# Mutating a nanobody against CysO-cysteine peptidase

The starting design is a nanobody that sits against a helix and neighboring loops of its target, CysO-cysteine peptidase. All structures and binding effects here are computed, and none has been tested experimentally.

Target: MLTITQALHDQIVAHARQDHPDEACGVVAGPVGSGRPERFIPMLNAARSPTFYEFDSGDLLKLYREMDDRDEEPVVIYHSHTATEAYPSRTDISYANEPGAHYVLVSTADTDDAGPFQFRSFRIVDGEVTEEEVKIVEAYG

Starting nanobody: QVQLQESGGGLVQAGGSLRLSCAVSGIKSSRFRSYWYRQAPGKQRELVAIIPFNRRDVYADSAKGRFTISRDNTKNTVYLQMDNLKPEDTAVYYCNAKRNGDGYWGQGTQVTVSS

Predicted structure:
């Protein structure tokens, strides 16, 4: 189960809507061992593509150094799909290297500005995908 | 109990190569983030290579083009291939694994590059 604040959920959604029709991507960092997504880190999709996302290697190095300096880890790794449902592609699965993270997908396909859209969370471990429940809260208890 | 054990360090001439190994026990190597760090005498520990969450490898500028991180899940081992070694690469090299707030370090392996 992913527990995430309404504010962070909305930031991920806003990023996905803003970058449409290109895939949006980024990370939400949190304190190591907490399981709490706390710091929203939107990132440039270096592929600039509606069907693929890629982080720049320099941006990734900077991200990992900053998280290490802050005693943080990636709690959520998110990206958007612009034409398909919010389910990880075979490419998404093959590149999933953070088994402890929640992989969040947002679909901007067939959505309006005020309408609901898919916001789904997965665990990806050893190439196996397991969908999990998303619980949205106002604040962590 | 999770344990990491580095090996493959030693003395090598400049321009030479070494392959470091990090044997992982107590958990599958596919179940955690894998890093290589190094620490030279009197310097802060620095990140050398990672396997990031959406790419196979990322390197510090000092390592690009010369070092290659890899993982063999059948042997439960993480590797650092180091080519065209320079005296500046002299350091203790550490593998590090992080999972769900747990961080594990190996004991380190000394790499000494003579000019």
């Amino acid at each position: 189960m992913l527990t995430i604040t309404q504010a962070l959920h909305d930031q991920i959604v806003a990023h996905a809507r803003q970058d449409h029709p290109d895939e949006a991507c980024g990370v939400v960092a949190g304190p190591v061992g907490s399981g709490r997504p706390e710091r929203f880190i939107p990132m440039l999709n270096a592929a600039r593509s509606p069907t693929f996302y890629e982080f720049d290697s320099g941006d990734l190095l900077k991200l990992y150094r900053e998280m290490d300096d802050r005693d943080e880890e990636p709690v959520v790794i998110y990206h958007s799909h612009t034409a398909t449902e919010a389910y990880p592609s075979r490419t998404d699965i093959s590149y999933a290297n953070e088994p402890g993270a929640h992989y969040v997908l947002v679909s901007t396909a067939d959505t309006d500005d005020a309408g609901p859209f898919q916001f789904r969370s997965f665990r990806i471990v050893d190439g196996e995908v397991t969908e999990e429940e998303v619980k949205i809260v106002e604040a962590y208890g | 109990q999770v344990q990491l054990q580095e090996s493959g360090g030693g003395l090598v001439q400049a321009g030479g190569s070494l392959r470091l190994s990090c044997a992982v026990s107590g958990i599958k190597s596919s179940r955690f983030r894998s890093y290589w760090y190094r620490q030279a005498p009197g310097k802060q520990r620095e990140l050398v290579a990672i396997i990031p969450f959406n790419r196979r490898d990322v390197y510090a500028d000092s390592a690009k083009g010369r070092f290659t991180i890899s993982r063999d899940n059948t042997k439960n081992t993480v590797y650092l291939q180091m080519d065209n070694l320079k005296p500046e690469d002299t350091a203790v090299y550490y593998c590090n694994a992080k999972r769900n707030g747990d961080g594990y370090w190996g004991q380190g392996t000394q790499v000494t590059v003579s000019s």

Numbering runs sequentially along each chain. The binder's CDR2 loop covers the target's helical Leu60, Leu61 and Tyr64 and reaches its loop residue Asn97. CDR1 and CDR3 supply salt bridges. Each design mutates the best design so far and is compared with it.

## F32H and Y35W

In CDR1, Phe32 grazes target Pro99 and Tyr35 packs against target Tyr64. Are F32H and Y35W bad news for predicted binding?

Result: Yes, they are. No reliable pose emerges. Tryptophan may crowd the helix, but either mutation could be responsible.

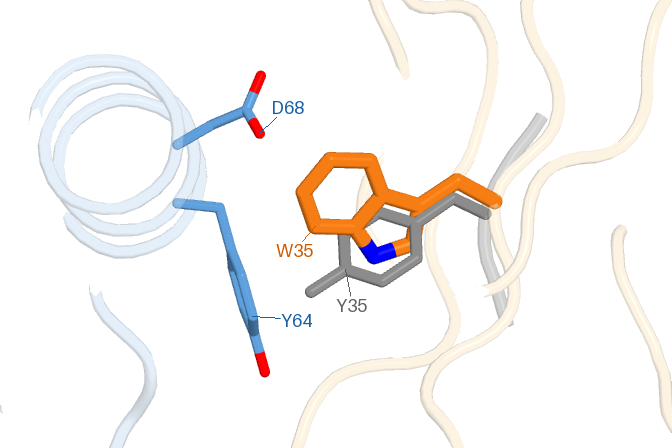
Y35W near target Tyr64 and Asp68, with the old side chain gray, the new one orange and target residues blue. Throughout, dashed lines are the polar contacts of just the one model drawn; the text goes by what most predictions agree on, which may be fewer bonds.

## P52L, R56L and N100G

In CDR2, Pro52 contacts target Leu60, Tyr64 and Asn97, while Arg56 has no steady partner. CDR3's Asn100 skims the target near Glu73. Is this variant likely to gain or lose affinity?

Result: Likely to gain, and all three mutations are kept. The pose shifts: both leucines pack on target Asn97, Leu52 retains target Tyr64, and CDR1 releases target Asp126. Gly100 touches only lightly. Repacking may explain the gain, though no mutation is isolated.

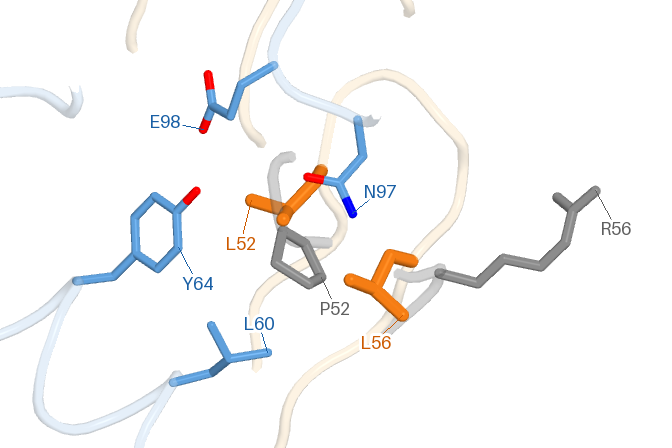
P52L and R56L near target Leu60, Tyr64 and Asn97, with the old binder laid onto the new pose.

## R33H

CDR1's Arg33 packs on target Tyr64 and forms salt bridges with target Glu73 and Glu98. Is the predicted effect of R33H enhancing, neutral or detrimental?

Result: Strongly detrimental, with no dependable pose. Short and mostly uncharged, histidine probably cannot pair with the glutamates.

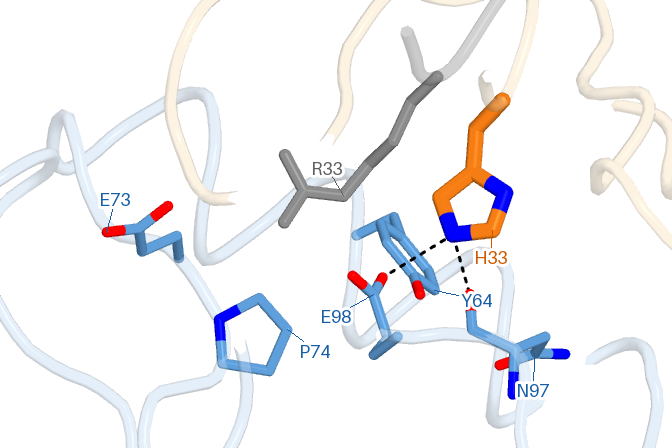
R33H near target Tyr64, Glu73 and Glu98.

## V58L

CDR2's Val58 rests on target Ser57, Leu60 and Leu61. Is V58L likely to harm binding?

Result: No, it is likely beneficial, and is kept. Leucine has the same partners, but its longer side chain may fill this hydrophobic patch better.

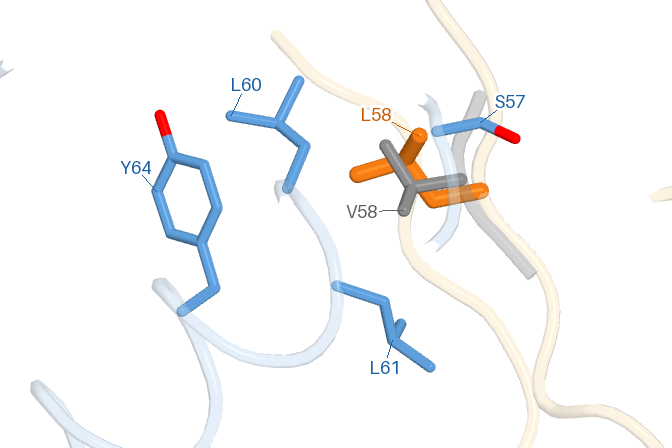
V58L beside target Ser57, Leu60 and Leu61.

## R33D, L58G and Y59N

Binder Arg33 pairs with the target's glutamates, Leu58 covers its helix, and Tyr59 brushes its Leu61. Is this variant predicted to be affinity-enhancing, affinity-reducing or neutral?

Result: Sharply affinity-reducing, and its placement is uncertain. Aspartate could repel the glutamates and glycine removes a packing side chain, but their effects cannot be separated.

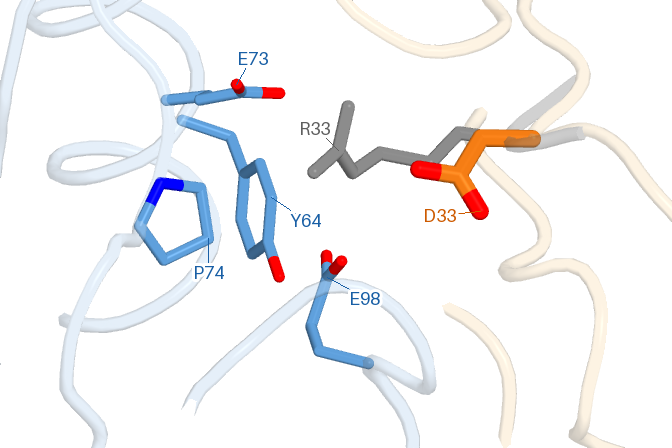
R33D near target Glu73 and Glu98, with the variant laid onto the earlier pose.

## L58M and R99K

Binder Leu58 packs on target Ser57, Leu60 and Leu61, while CDR3's Arg99 has no lasting contact. Do these mutations make the modeled association less stable?

Result: No, stability is about the same, and neither is kept. Met58 trades target Ser57 for Tyr64, and Lys99 stays free. Another long hydrophobic side chain seems acceptable here.

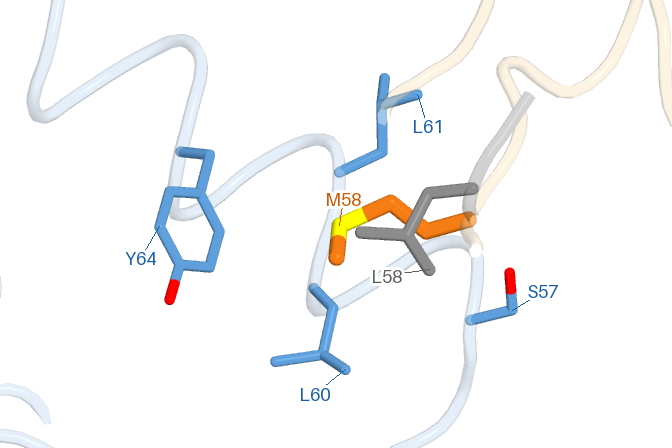
L58M beside target Leu60, Leu61 and Tyr64.

## R33S

Binder Arg33 lies against target Tyr64 and bridges target Glu73 and Glu98. Is R33S bad news for predicted binding?

Result: Yes, very bad news. The model finds no convincing pose. Like histidine, serine lacks the reach and charge this acidic patch appears to need.

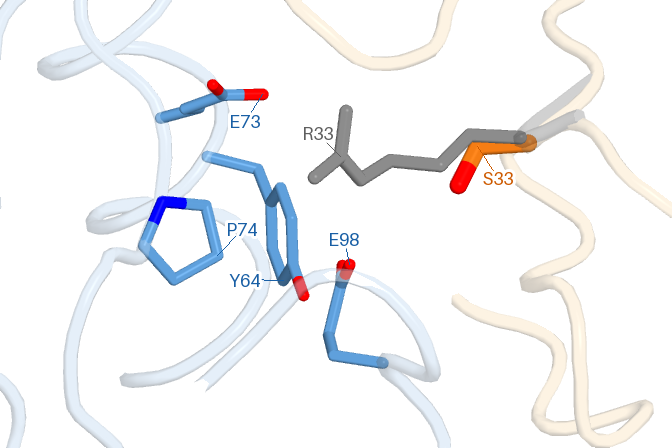
R33S near target Tyr64, Glu73 and Glu98, with the variant laid onto the earlier pose.

## L52V and N54F

In CDR2, Leu52 and Asn54 both pack on target Asn97, and Leu52 also meets target Tyr64. Is this variant likely to gain or lose affinity?

Result: Likely to lose a great deal, with no trustworthy pose. Valine may fall short of its partners, or phenylalanine may fit poorly against the target's loop.

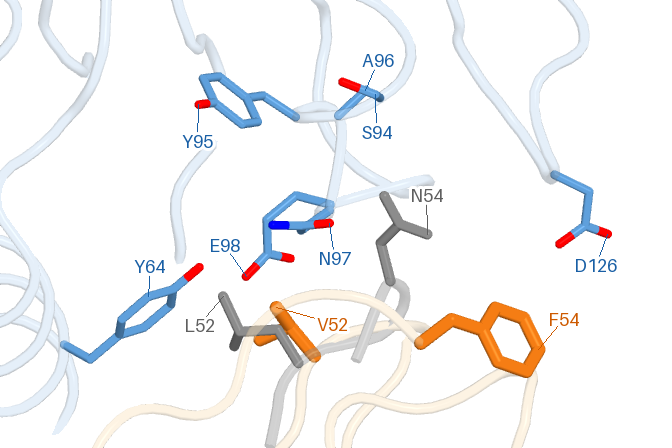
L52V and N54F near target Tyr64, Ala96 and Asn97.

## S34M and G101L

CDR1's Ser34 makes no steady contact, and CDR3's Gly101 grazes target Val32 and Gly33. Is the predicted effect enhancing, neutral or detrimental?

Result: Enhancing, so both are kept. Leu101 packs on target Val32, a plausible hydrophobic gain. Met34 has no regular partner, though it could contribute indirectly.

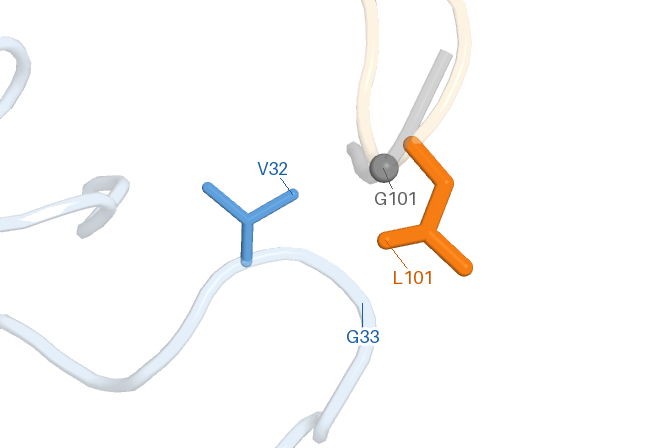
G101L beside target Val32 and Gly33.

## R31D

CDR1's Arg31, initially paired with target Asp126, now has no stable contact. Is R31D likely to harm binding?

Result: No, it is likely neutral, and is not kept. Aspartate also stays unengaged, which probably explains why reversing the charge matters little.

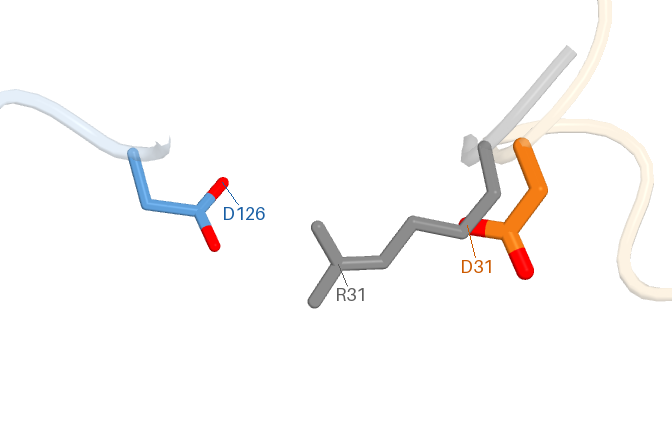
R31D shown with target Asp126.

## Y35R

Binder Tyr35 now packs against Asp68 on the target's helix. Is Y35R predicted to be affinity-enhancing, affinity-reducing or neutral?

Result: Affinity-reducing. Arg35 forms a salt bridge with target Asp68, but binder Lys98 loses its own. Swapping partners may not repay the loss of tyrosine's ring.

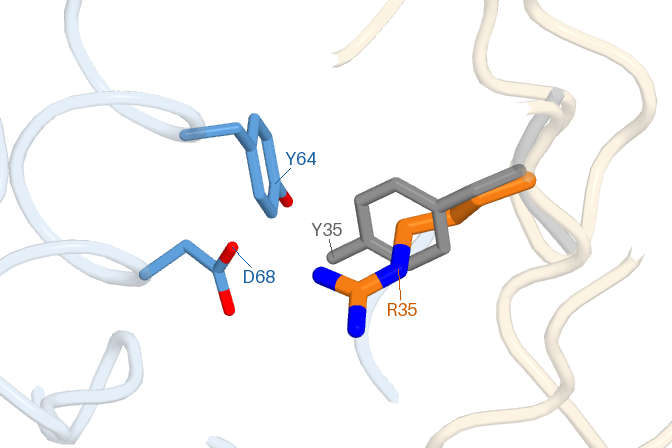
Y35R near target Tyr64 and Asp68.

## R55G and G103D

Neither CDR2's Arg55 nor CDR3's Gly103 touches the target consistently. Do these mutations make the modeled association less stable?

Result: No, it becomes more stable, and both are kept. Neither new residue finds a partner. Binder Arg33 loses its bridge to target Glu73, binder Tyr37 loses a hydrogen bond to target Asp68, and binder Lys98 goes from bridging that aspartate to packing on it. These contacts do not explain the gain.

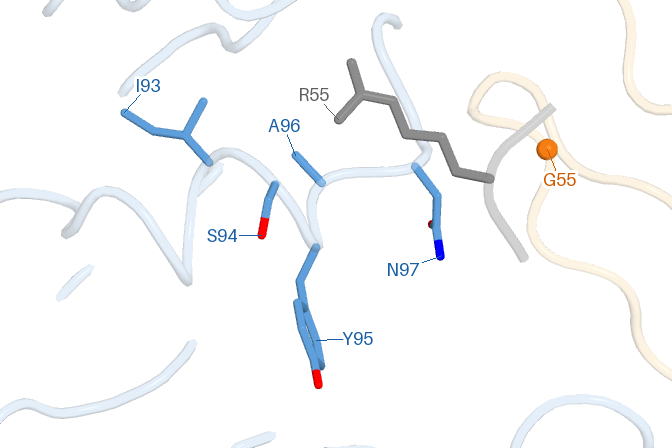
R55G near the target's Ile93 to Asn97 stretch.

## N54K, L56K and L101P

Binder Asn54 hydrogen-bonds to the backbone of target Ala96, Leu56 skims target Leu60 and Asn97, and Leu101 packs on target Val32. Are these mutations bad news for predicted binding?

Result: No, neither good nor bad, and none is kept. Lys54 bonds to the backbone of target Ile93, Lys56 packs on target Leu60, and Pro101 makes only glancing contact. Gains and losses may cancel.

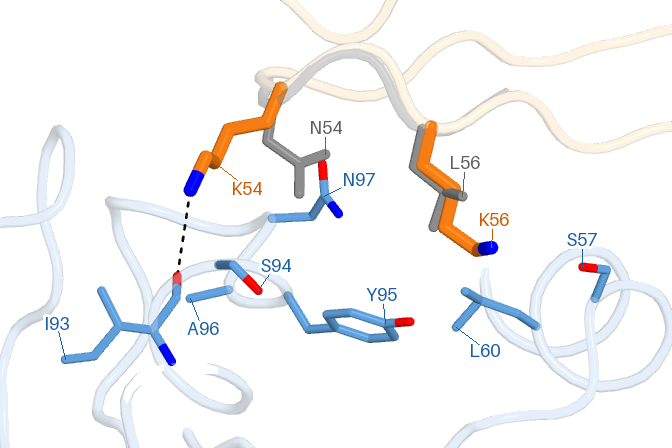
N54K and L56K near target Leu60, Ile93 and Asn97.

## Y35H and Y59K

Binder Tyr35 packs on and hydrogen-bonds to target Asp68, while Tyr59 brushes target Leu61. Is this variant likely to gain or lose affinity?

Result: Likely to lose heavily. His35 scarcely reaches target Asp68, Lys59 remains marginal, and binder Asn54 leaves the target's loop. Binder Tyr37 regains its bond to that aspartate, apparently without compensating. Losing Tyr35 is the likelier cause, though it is not isolated.

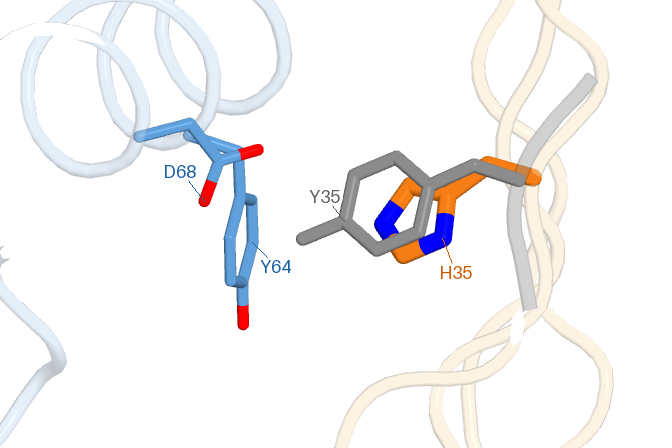
Y35H near target Tyr64 and Asp68.

## G100Y

The backbone of binder Gly100 hydrogen-bonds to target Glu73. Is the predicted effect of G100Y enhancing, neutral or detrimental?

Result: Detrimental. Tyr100 packs on target Gly33 and bonds to its backbone, but the link to target Glu73 disappears. Glycine may let CDR3 approach more closely.

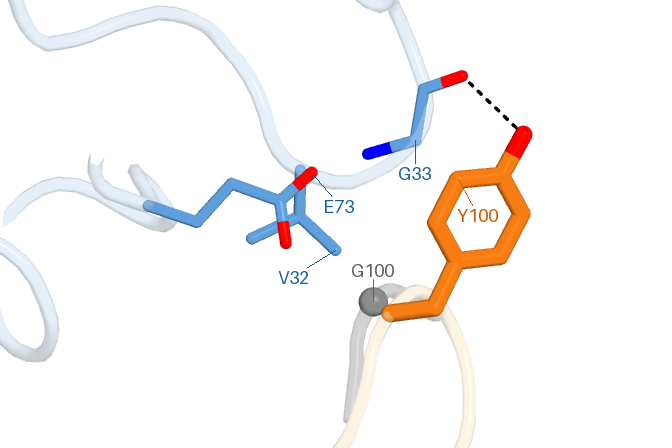
G100Y near target Val32, Gly33 and Glu73.

## N54K and D57E

Binder Asn54 contacts target Ala96 and Asn97, while CDR2's Asp57 has no steady partner. Is this pair likely to harm binding?

Result: No, it is likely neutral, and is not kept. Glu57 stays free. Lys54 gives up target Ala96 but packs on target Asn97 and bonds to it through its own backbone, perhaps an even exchange.

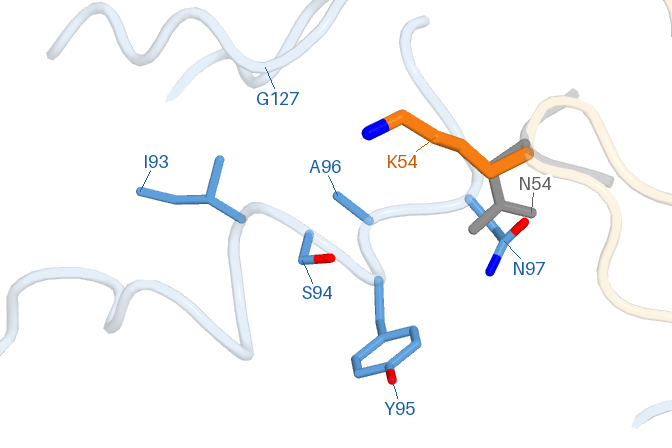
N54K near target Ala96 and Asn97.

## R33K and L101I

Binder Arg33 packs on target Tyr64 and pairs with target Glu98, while Leu101 meets target Val32. Is this variant predicted to be affinity-enhancing, affinity-reducing or neutral?

Result: Affinity-reducing. Both replacements keep the same partners, so the contacts leave the loss unexplained. Arginine's broad charged group or leucine's shape may fit better.

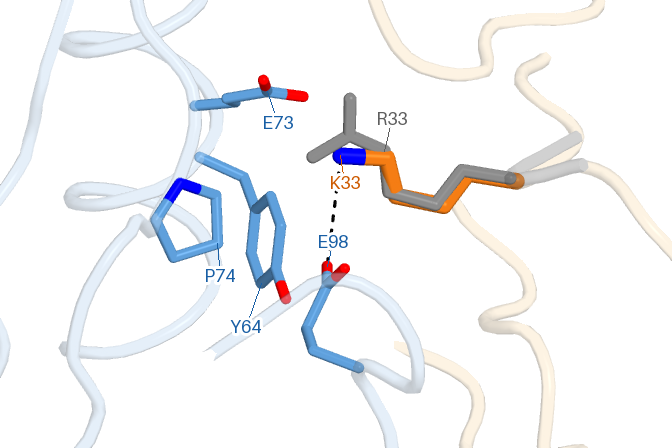
R33K near target Tyr64 and Glu98.

## What this target wants

The best design overall carries S34M, P52L, R55G, R56L, V58L, N100G, G101L and G103D. It has a confidently modeled interface and is predicted to bind far better than the start.

Final nanobody: QVQLQESGGGLVQAGGSLRLSCAVSGIKSSRFRMYWYRQAPGKQRELVAIILFNGLDLYADSAKGRFTISRDNTKNTVYLQMDNLKPEDTAVYYCNAKRGLDDYWGQGTQVTVSS

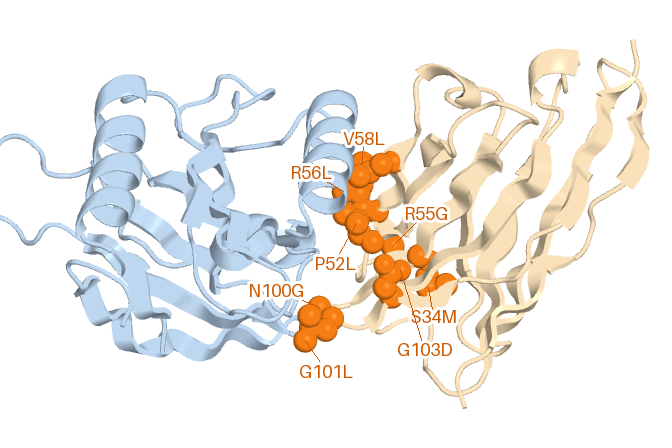
The final complex, with the target pale blue, the binder pale orange and mutated side chains as orange spheres.

The predictions favor hydrophobic cover for the target's Leu60, Leu61 and Tyr64, supplied by binder Leu47, Ile50, Leu52 and Leu58, where methionine also appears to serve. Against the target's loop from Ala96 to Pro99, they favor binder Phe53 and a polar residue at 54, either asparagine or lysine.

For the acidic residues, they favor binder Arg33 facing target Glu98, Tyr35 beside target Asp68, and a small Gly100 whose backbone reaches target Glu73. Binder Leu101 adds packing on target Val32.

They disfavor short or acidic side chains at binder position 33, replacing Tyr35, bulk at 100, and valine at 52 combined with phenylalanine at 54. A new salt bridge or hydrogen bond is no guarantee of better predicted binding when it displaces an existing contact.